Q: The target is a DUF2283 domain-containing protein from Streptomyces: MPQYVVTYDTGESQRIDAARVDYGPEDCVFTFYGEDGKGVAWVSISETRSVVLASALNSARATQVIR

The starting nanobody, numbered sequentially along its chain: QVQLQESGGGLVQAGGSLRLSCAASGGTISNYAMAWFRQAPGKAREFAAGIVGGGGTTDYEDSVKGRFTISRDNAKNTMYLQMNSLKPEDTAVYYCAANRLGRYINLRSEDDFDYWGKGTQVTVSS

Here is the predicted structure of the unmutated complex.
Amino acid sequence: MPQYVVTYDTGESQRIDAARVDYGPEDCVFTFYGEDGKGVAWVSISETRSVVLASALNSARATQVIR
Amino acid sequence: QVQLQESGGGLVQAGGSLRLSCAASGGTISNYAMAWFRQAPGKAREFAAGIVGGGGTTDYEDSVKGRFTISRDNAKNTMYLQMNSLKPEDTAVYYCAANRLGRYINLRSEDDFDYWGKGTQVTVSS
């Protein structure tokens, strides 16, 4: 299962295991879905700096980029 | 600080409908993630339906999908659960729950909700 790195406006980050993420600007929420299509996390757009696939990050920079 | 009050429960025959209401005070519901959980006799409390955001991003437990509709009316600061095609298996105490949508929530996890109503009984006779 893919993993996403969510970086908040505070600079803190969180990893979320999910198959996909939907952007919902009218609801101000990212919705993360599992492989079964059920929601697994709902994340505030207004408090989030970035959402990226962990596979897109350089492994040598994992602790520095996860923000 | 948000307080939640459920209403609309009762006794209904199988195949019937009920609409539950969850009136909120002390907070604006569009700033909250909200959900309905239910507890059948002798069972753990389980997720039924959840809603976030002003436009109503929703999620449903498979057993109620297509029969139940979660919604909210921001002007009345009230969340609803329209329950159609009711079955005896839907008999439970229904709780509304809320948490301020901070960074993150799992709508399906009761531990992610800080604010709860007292519950309303729904009984579906066969």

A: All structures and outcomes here are computed predictions, not assay measurements.

Q: In the binder's CDR3, Asn106 grazes target Val40 and Trp42, and Leu107 packs against Trp42. Could N106R with L107F weaken the interaction?

A: Yes, it likely weakens it greatly. The variant has no reliable pose. Both side chains grow, so crowding is possible, but neither can be blamed separately.

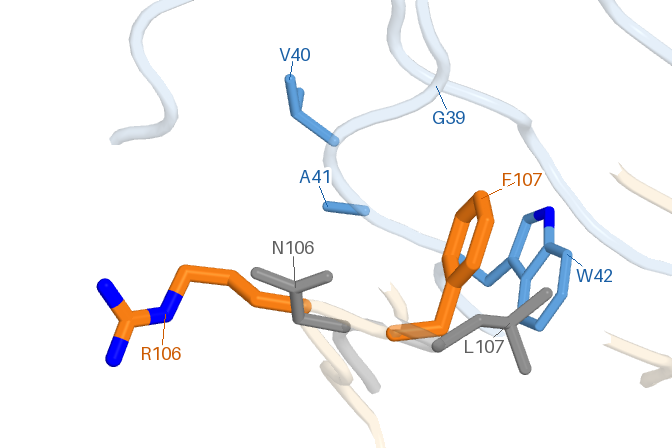
N106R and L107F by target Val40 and Trp42, with old side chains gray, new ones orange and target residues blue. Here and below, any dashes link polar atoms that lie close in one sampled model; the text follows the consensus of the predictions, so the two can differ.

Q: Say whether N106R alone, at that lightly touching position, hurts or helps.

A: It is predicted to hurt badly, again leaving no dependable pose. Arginine suffices for the loss in this parent, though asparagine's faint contacts don't explain why.

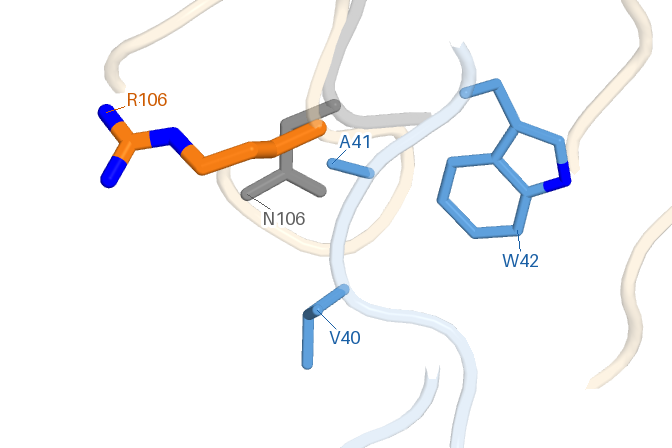
N106R near target Val40, Ala41 and Trp42.

Q: Also in CDR3, Gly102 brushes target Ser44 and Glu47, while Tyr104 rests on Gln14, Ile16 and Ala41. Is G102R with Y104M tolerated without loss of affinity?

A: Yes, and predicted affinity even improves greatly. Met104 keeps tyrosine's partners and adds target Val43, binder Leu101 gains packing on Ser44, and Arg102 remains peripheral. Flexible methionine may fit this largely nonpolar patch better than a rigid ring, though either mutation could contribute. This becomes the parent.

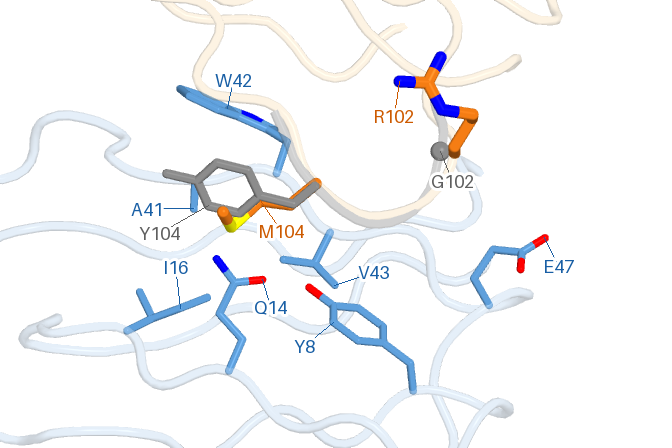
G102R and Y104M with target Gln14, Ile16, Ala41, Val43 and Glu47.

Q: In CDR2, Gly55 hydrogen-bonds through its backbone to target Asp27, and CDR3's Asn106 skims Gly39, Val40 and Trp42. Any binding benefit from G55L with N106R?

A: Yes, a predicted benefit, and both carry forward. Leu55 keeps the bond and packs against target Glu26. Binder Gly54 gains a backbone bond to Asp27, while Thr57 loses some hold there and Val52 leaves target Val29. Arg106 hardly engages. Leucine's added surface may help, and arginine's earlier harm apparently depends on context.

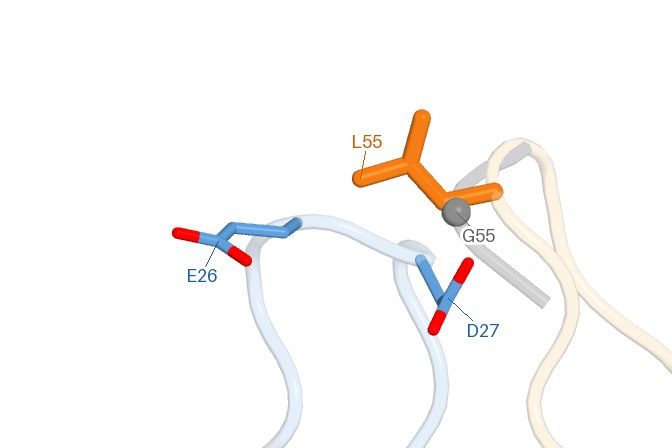
G55L beside target Glu26 and Asp27.

Q: Binder Ile105 pairs backbones with target Trp42, and Leu107 leans on that tryptophan. Could I105E with L107N weaken binding?

A: Yes, probably by a lot, and no convincing pose emerges. Charged and polar groups may be costly to bury along this hydrophobic stretch.

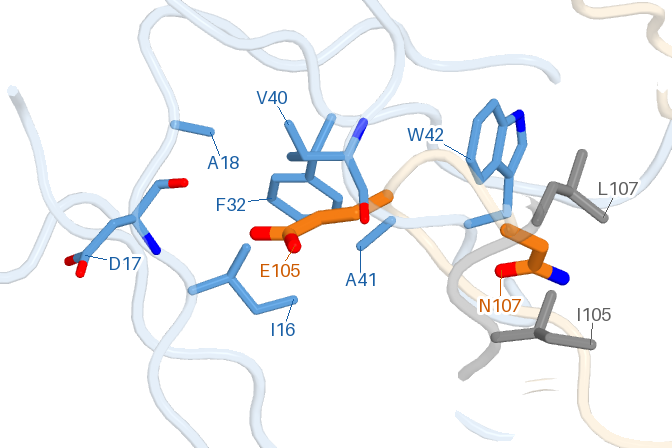
I105E and L107N overlaid on the parent's pose, near target Ile16, Val40, Ala41 and Trp42.

Q: Binder Leu55 contacts target Glu26 and Asp27, and Leu101 sits against Ser44. Say whether L55V with L101G hurts or helps.

A: It hurts, according to the prediction. Val55 keeps the Asp27 bond but loses Glu26, and Gly101 has no steady contact. Binder Arg103 also loses a hydrogen bond to target Thr10. A new salt bridge from binder Glu61 to target Lys38 apparently cannot offset the lost packing.

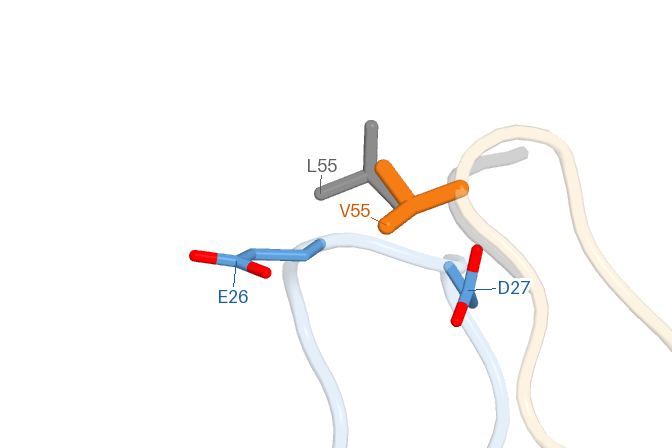
L55V next to target Glu26 and Asp27.

Q: CDR2's Thr57 hydrogen-bonds to target Asp27, and Ile105 makes its backbone bond with Trp42. Is T57R with I105L tolerated?

A: No, much predicted affinity is lost. Leu105 retains the backbone bond. Arg57 forms a salt bridge with target Asp22 and a hydrogen bond with Thr31, but merely packs on Asp27. Losing threonine's bond may outweigh those gains, although leucine could share the blame.

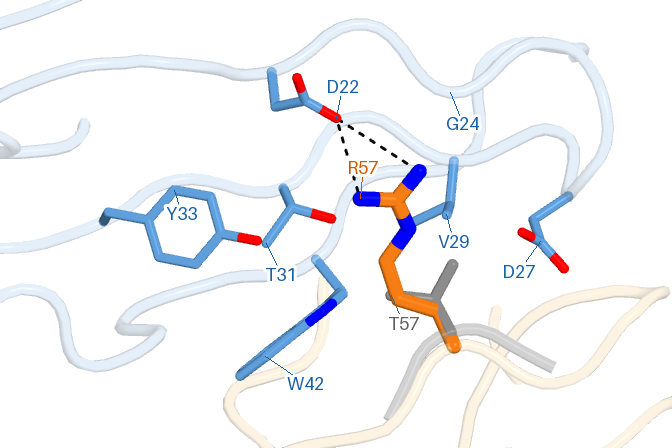
T57R among target Asp22, Asp27 and Thr31.

Q: CDR2's Val52 lies against target Trp42. Any benefit from V52E?

A: None. It's a severe predicted liability, with no trustworthy pose. A carboxylate probably pays heavily for shedding water beside the indole ring.

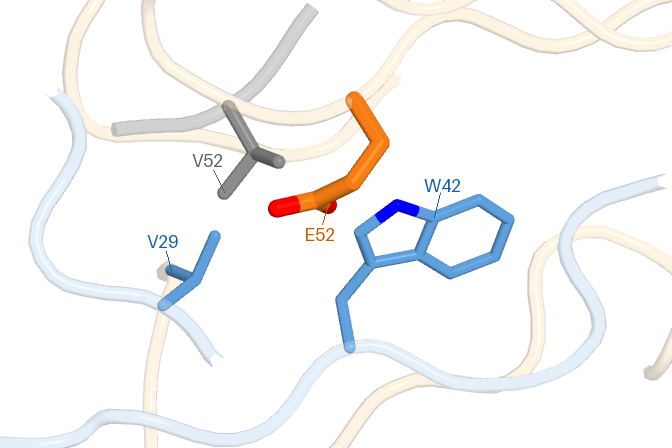
V52E by target Val29 and Trp42.

Q: CDR3's Arg103 packs on target Tyr8, hydrogen-bonds to Thr10, forms a salt bridge with Glu12 and pairs backbones with Ser44. Could R103F weaken the interaction?

A: Yes, it likely does. Phe103 keeps the backbone bond and packs against Tyr8, Thr10 and Glu47, but cannot make arginine's polar side-chain bonds. This acidic corner seems to favor positive charge.

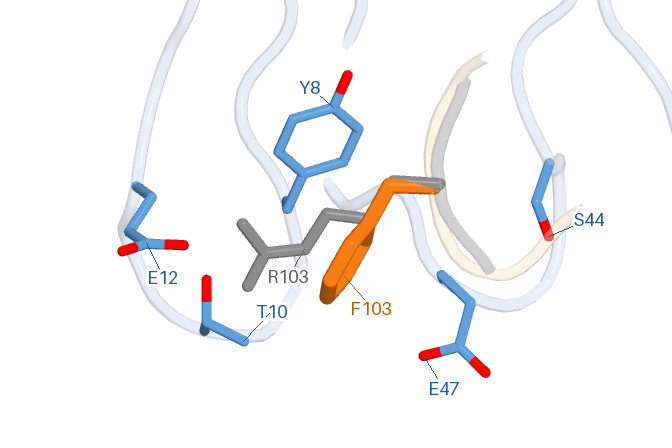
R103F amid target Tyr8, Thr10, Glu12, Ser44 and Glu47.

Q: Take that same Arg103, plus Ile105 with its backbone bond to target Trp42. Say whether R103I with I105Y hurts or helps.

A: It should hurt severely, and the pose becomes uncertain. Isoleucine cannot form the Glu12 salt bridge, and bulky tyrosine may disturb the backbone pairing.

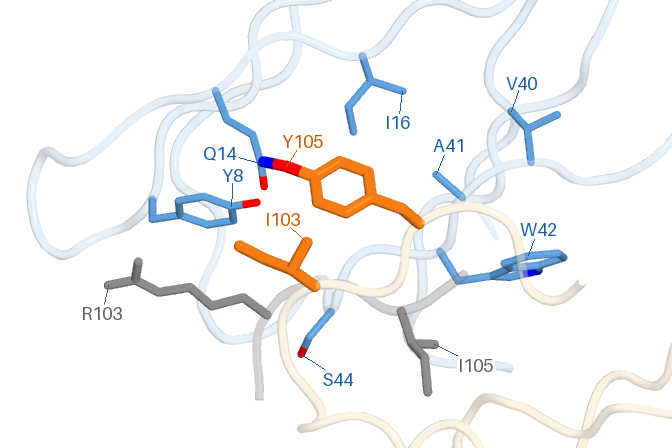
R103I and I105Y near target Tyr8, Trp42 and Ser44.

Q: Binder Leu107 packs against target Trp42. Is L107V tolerated?

A: Yes, and modelled affinity even rises, making this the parent. Val107 contacts target Gly39, Val40, Ala41 and Trp42, and pairs backbones with Val40. Binder Ala33 now reaches Trp42 as Asp59 leaves it, and Val52 regains target Val29. Compact, beta-branched valine favors an extended backbone, which may let CDR3 lie closer along the target's strand.

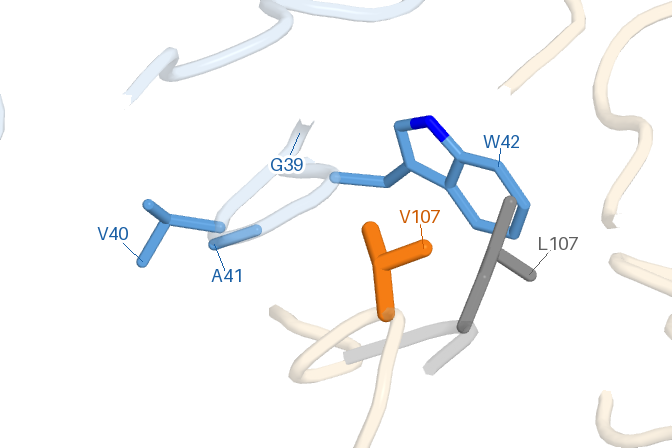
L107V alongside target Gly39, Val40, Ala41 and Trp42.

Q: Binder Val52 now touches target Val29 and Trp42, and Gly56 bonds through its backbone to Asp27. Any benefit from V52A with G56S?

A: None; the pair is a predicted liability. Ser56 keeps the bond, but Ala52 misses Val29. Binder Leu101 loses packing on target Val29 and Val43, and the Glu61 salt bridge goes. Alanine may underfill the hydrophobic cluster, though serine's role isn't isolated.

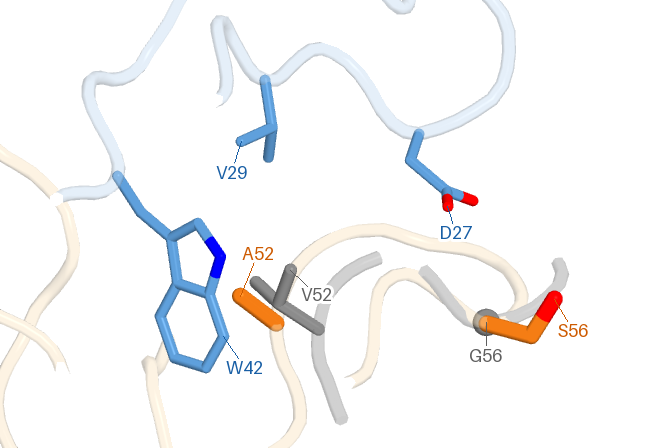
V52A and G56S with target Asp27, Val29 and Trp42.

Q: CDR2's Gly53 only grazes target Asp27. Could G53S weaken binding?

A: Yes, that is the expectation. Ser53 is just as marginal, but neighboring Gly54 loses its backbone bond to Asp27. The loop may rely on glycine's conformational freedom here.

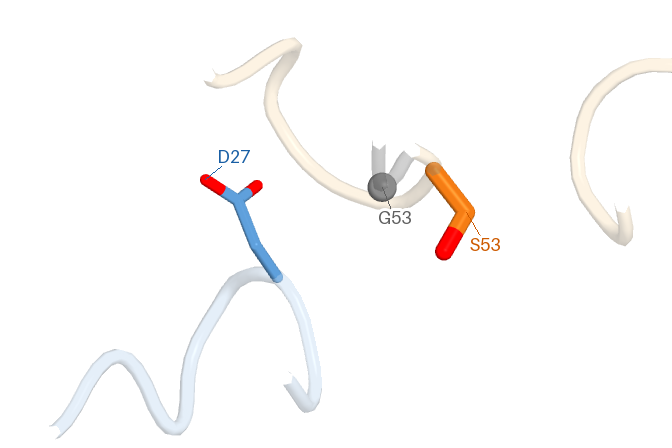
G53S near target Asp27.

Q: CDR2's Gly50 and Ile51 each brush target Trp42. Say whether G50S with I51M hurts or helps.

A: It is computed to hurt greatly, with no settled pose. Such light contacts don't explain that; crowding Trp42 or reshaping the loop's base are possibilities.

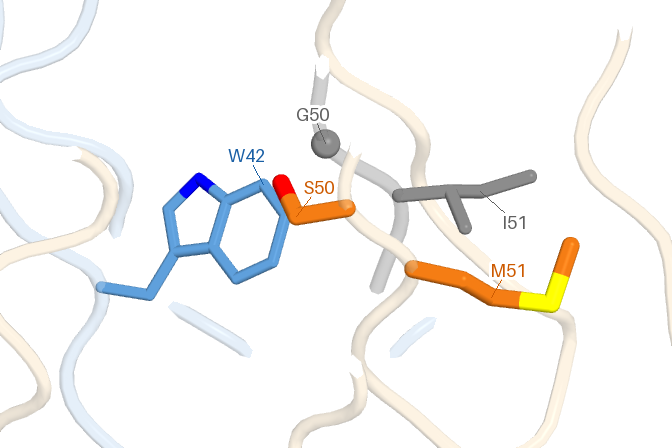
G50S and I51M beside target Trp42.

Q: Binder Arg102 skims target Ser44 and Glu47. Arg108 packs on Lys38, despite their like charges, and hydrogen-bonds to Gly39's backbone. Is R102A with R108I tolerated?

A: No, predicted affinity falls sharply and no reliable pose remains. Isoleucine cannot make that side-chain bond, and alanine may forfeit a loose attraction to Glu47. Either could outweigh relieving the charge repulsion.

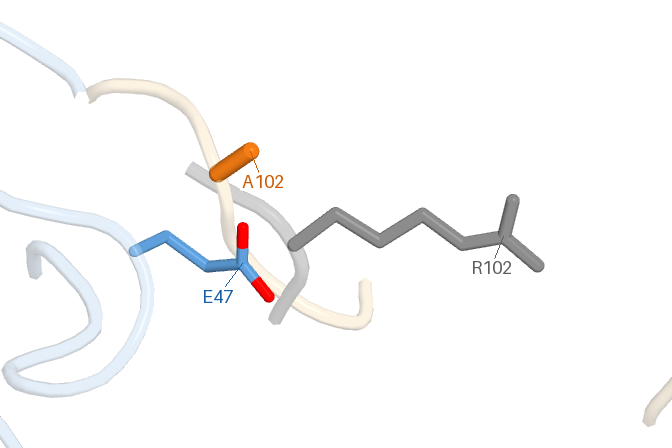
R102A near target Glu47.

Q: Binder Thr57 bonds to target Asp27 through backbone and side chain, while Leu101 packs on Val29, Trp42, Val43 and Ser44. Any benefit from T57N with L101G?

A: None, and the predicted cost is large. Asn57 touches Asp27 without hydrogen bonding, and Gly101 makes no lasting contact. Both resemble earlier losses at these positions, suggesting that threonine's geometry and leucine's bulk matter, though neither is tested alone.

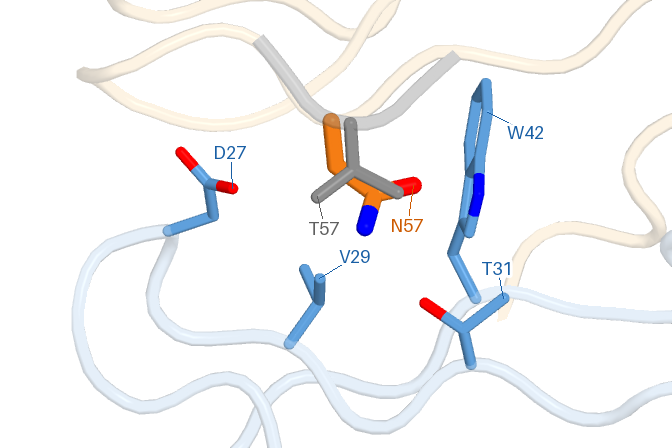
T57N with target Asp27, Val29, Thr31 and Trp42.

Q: Which design comes out best?

A: The one carrying G55L, G102R, Y104M, N106R and L107V, predicted to bind far better than the start, with a confidently modelled interface: QVQLQESGGGLVQAGGSLRLSCAASGGTISNYAMAWFRQAPGKAREFAAGIVGGLGTTDYEDSVKGRFTISRDNAKNTMYLQMNSLKPEDTAVYYCAANRLRRMIRVRSEDDFDYWGKGTQVTVSS

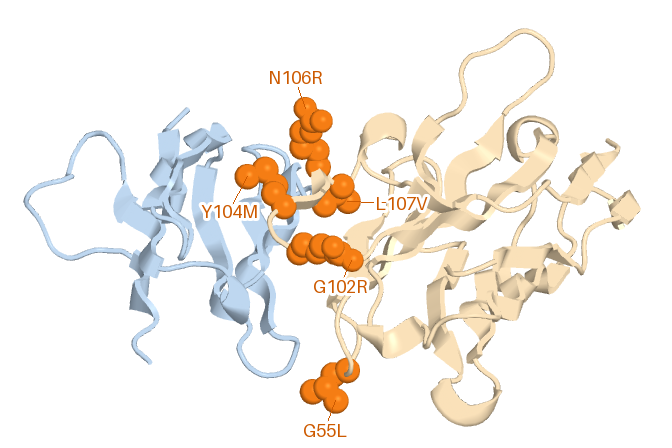
The final complex, with the target pale blue, the binder pale orange and side chains that differ from the start as orange spheres.

Q: What does this target want from a binder?

A: The predictions favor a CDR3 whose backbone pairs with target Val40, Trp42 and Ser44 through binder Val107, Ile105 and Arg103. Position 107 suits a compact, beta-branched hydrophobe. Binder Val52 and Leu101 supply nonpolar packing around target Val29 and Trp42, and flexible Met104 covers Ile16, Ala41 and Val43.

At the edges, they favor positive charge at binder position 103 for target Glu12, and a CDR2 that grips Asp27 with backbone bonds and Thr57's hydroxyl, keeping glycine at 53 and leucine at 55. Binder Arg102 and Arg108 are safest retained, though that evidence comes from a paired change.

They disfavor burying charge beside target Trp42, shrinking the binder's hydrophobic residues to alanine or glycine, and trading the Asp27 hydrogen bonds for more distant contacts.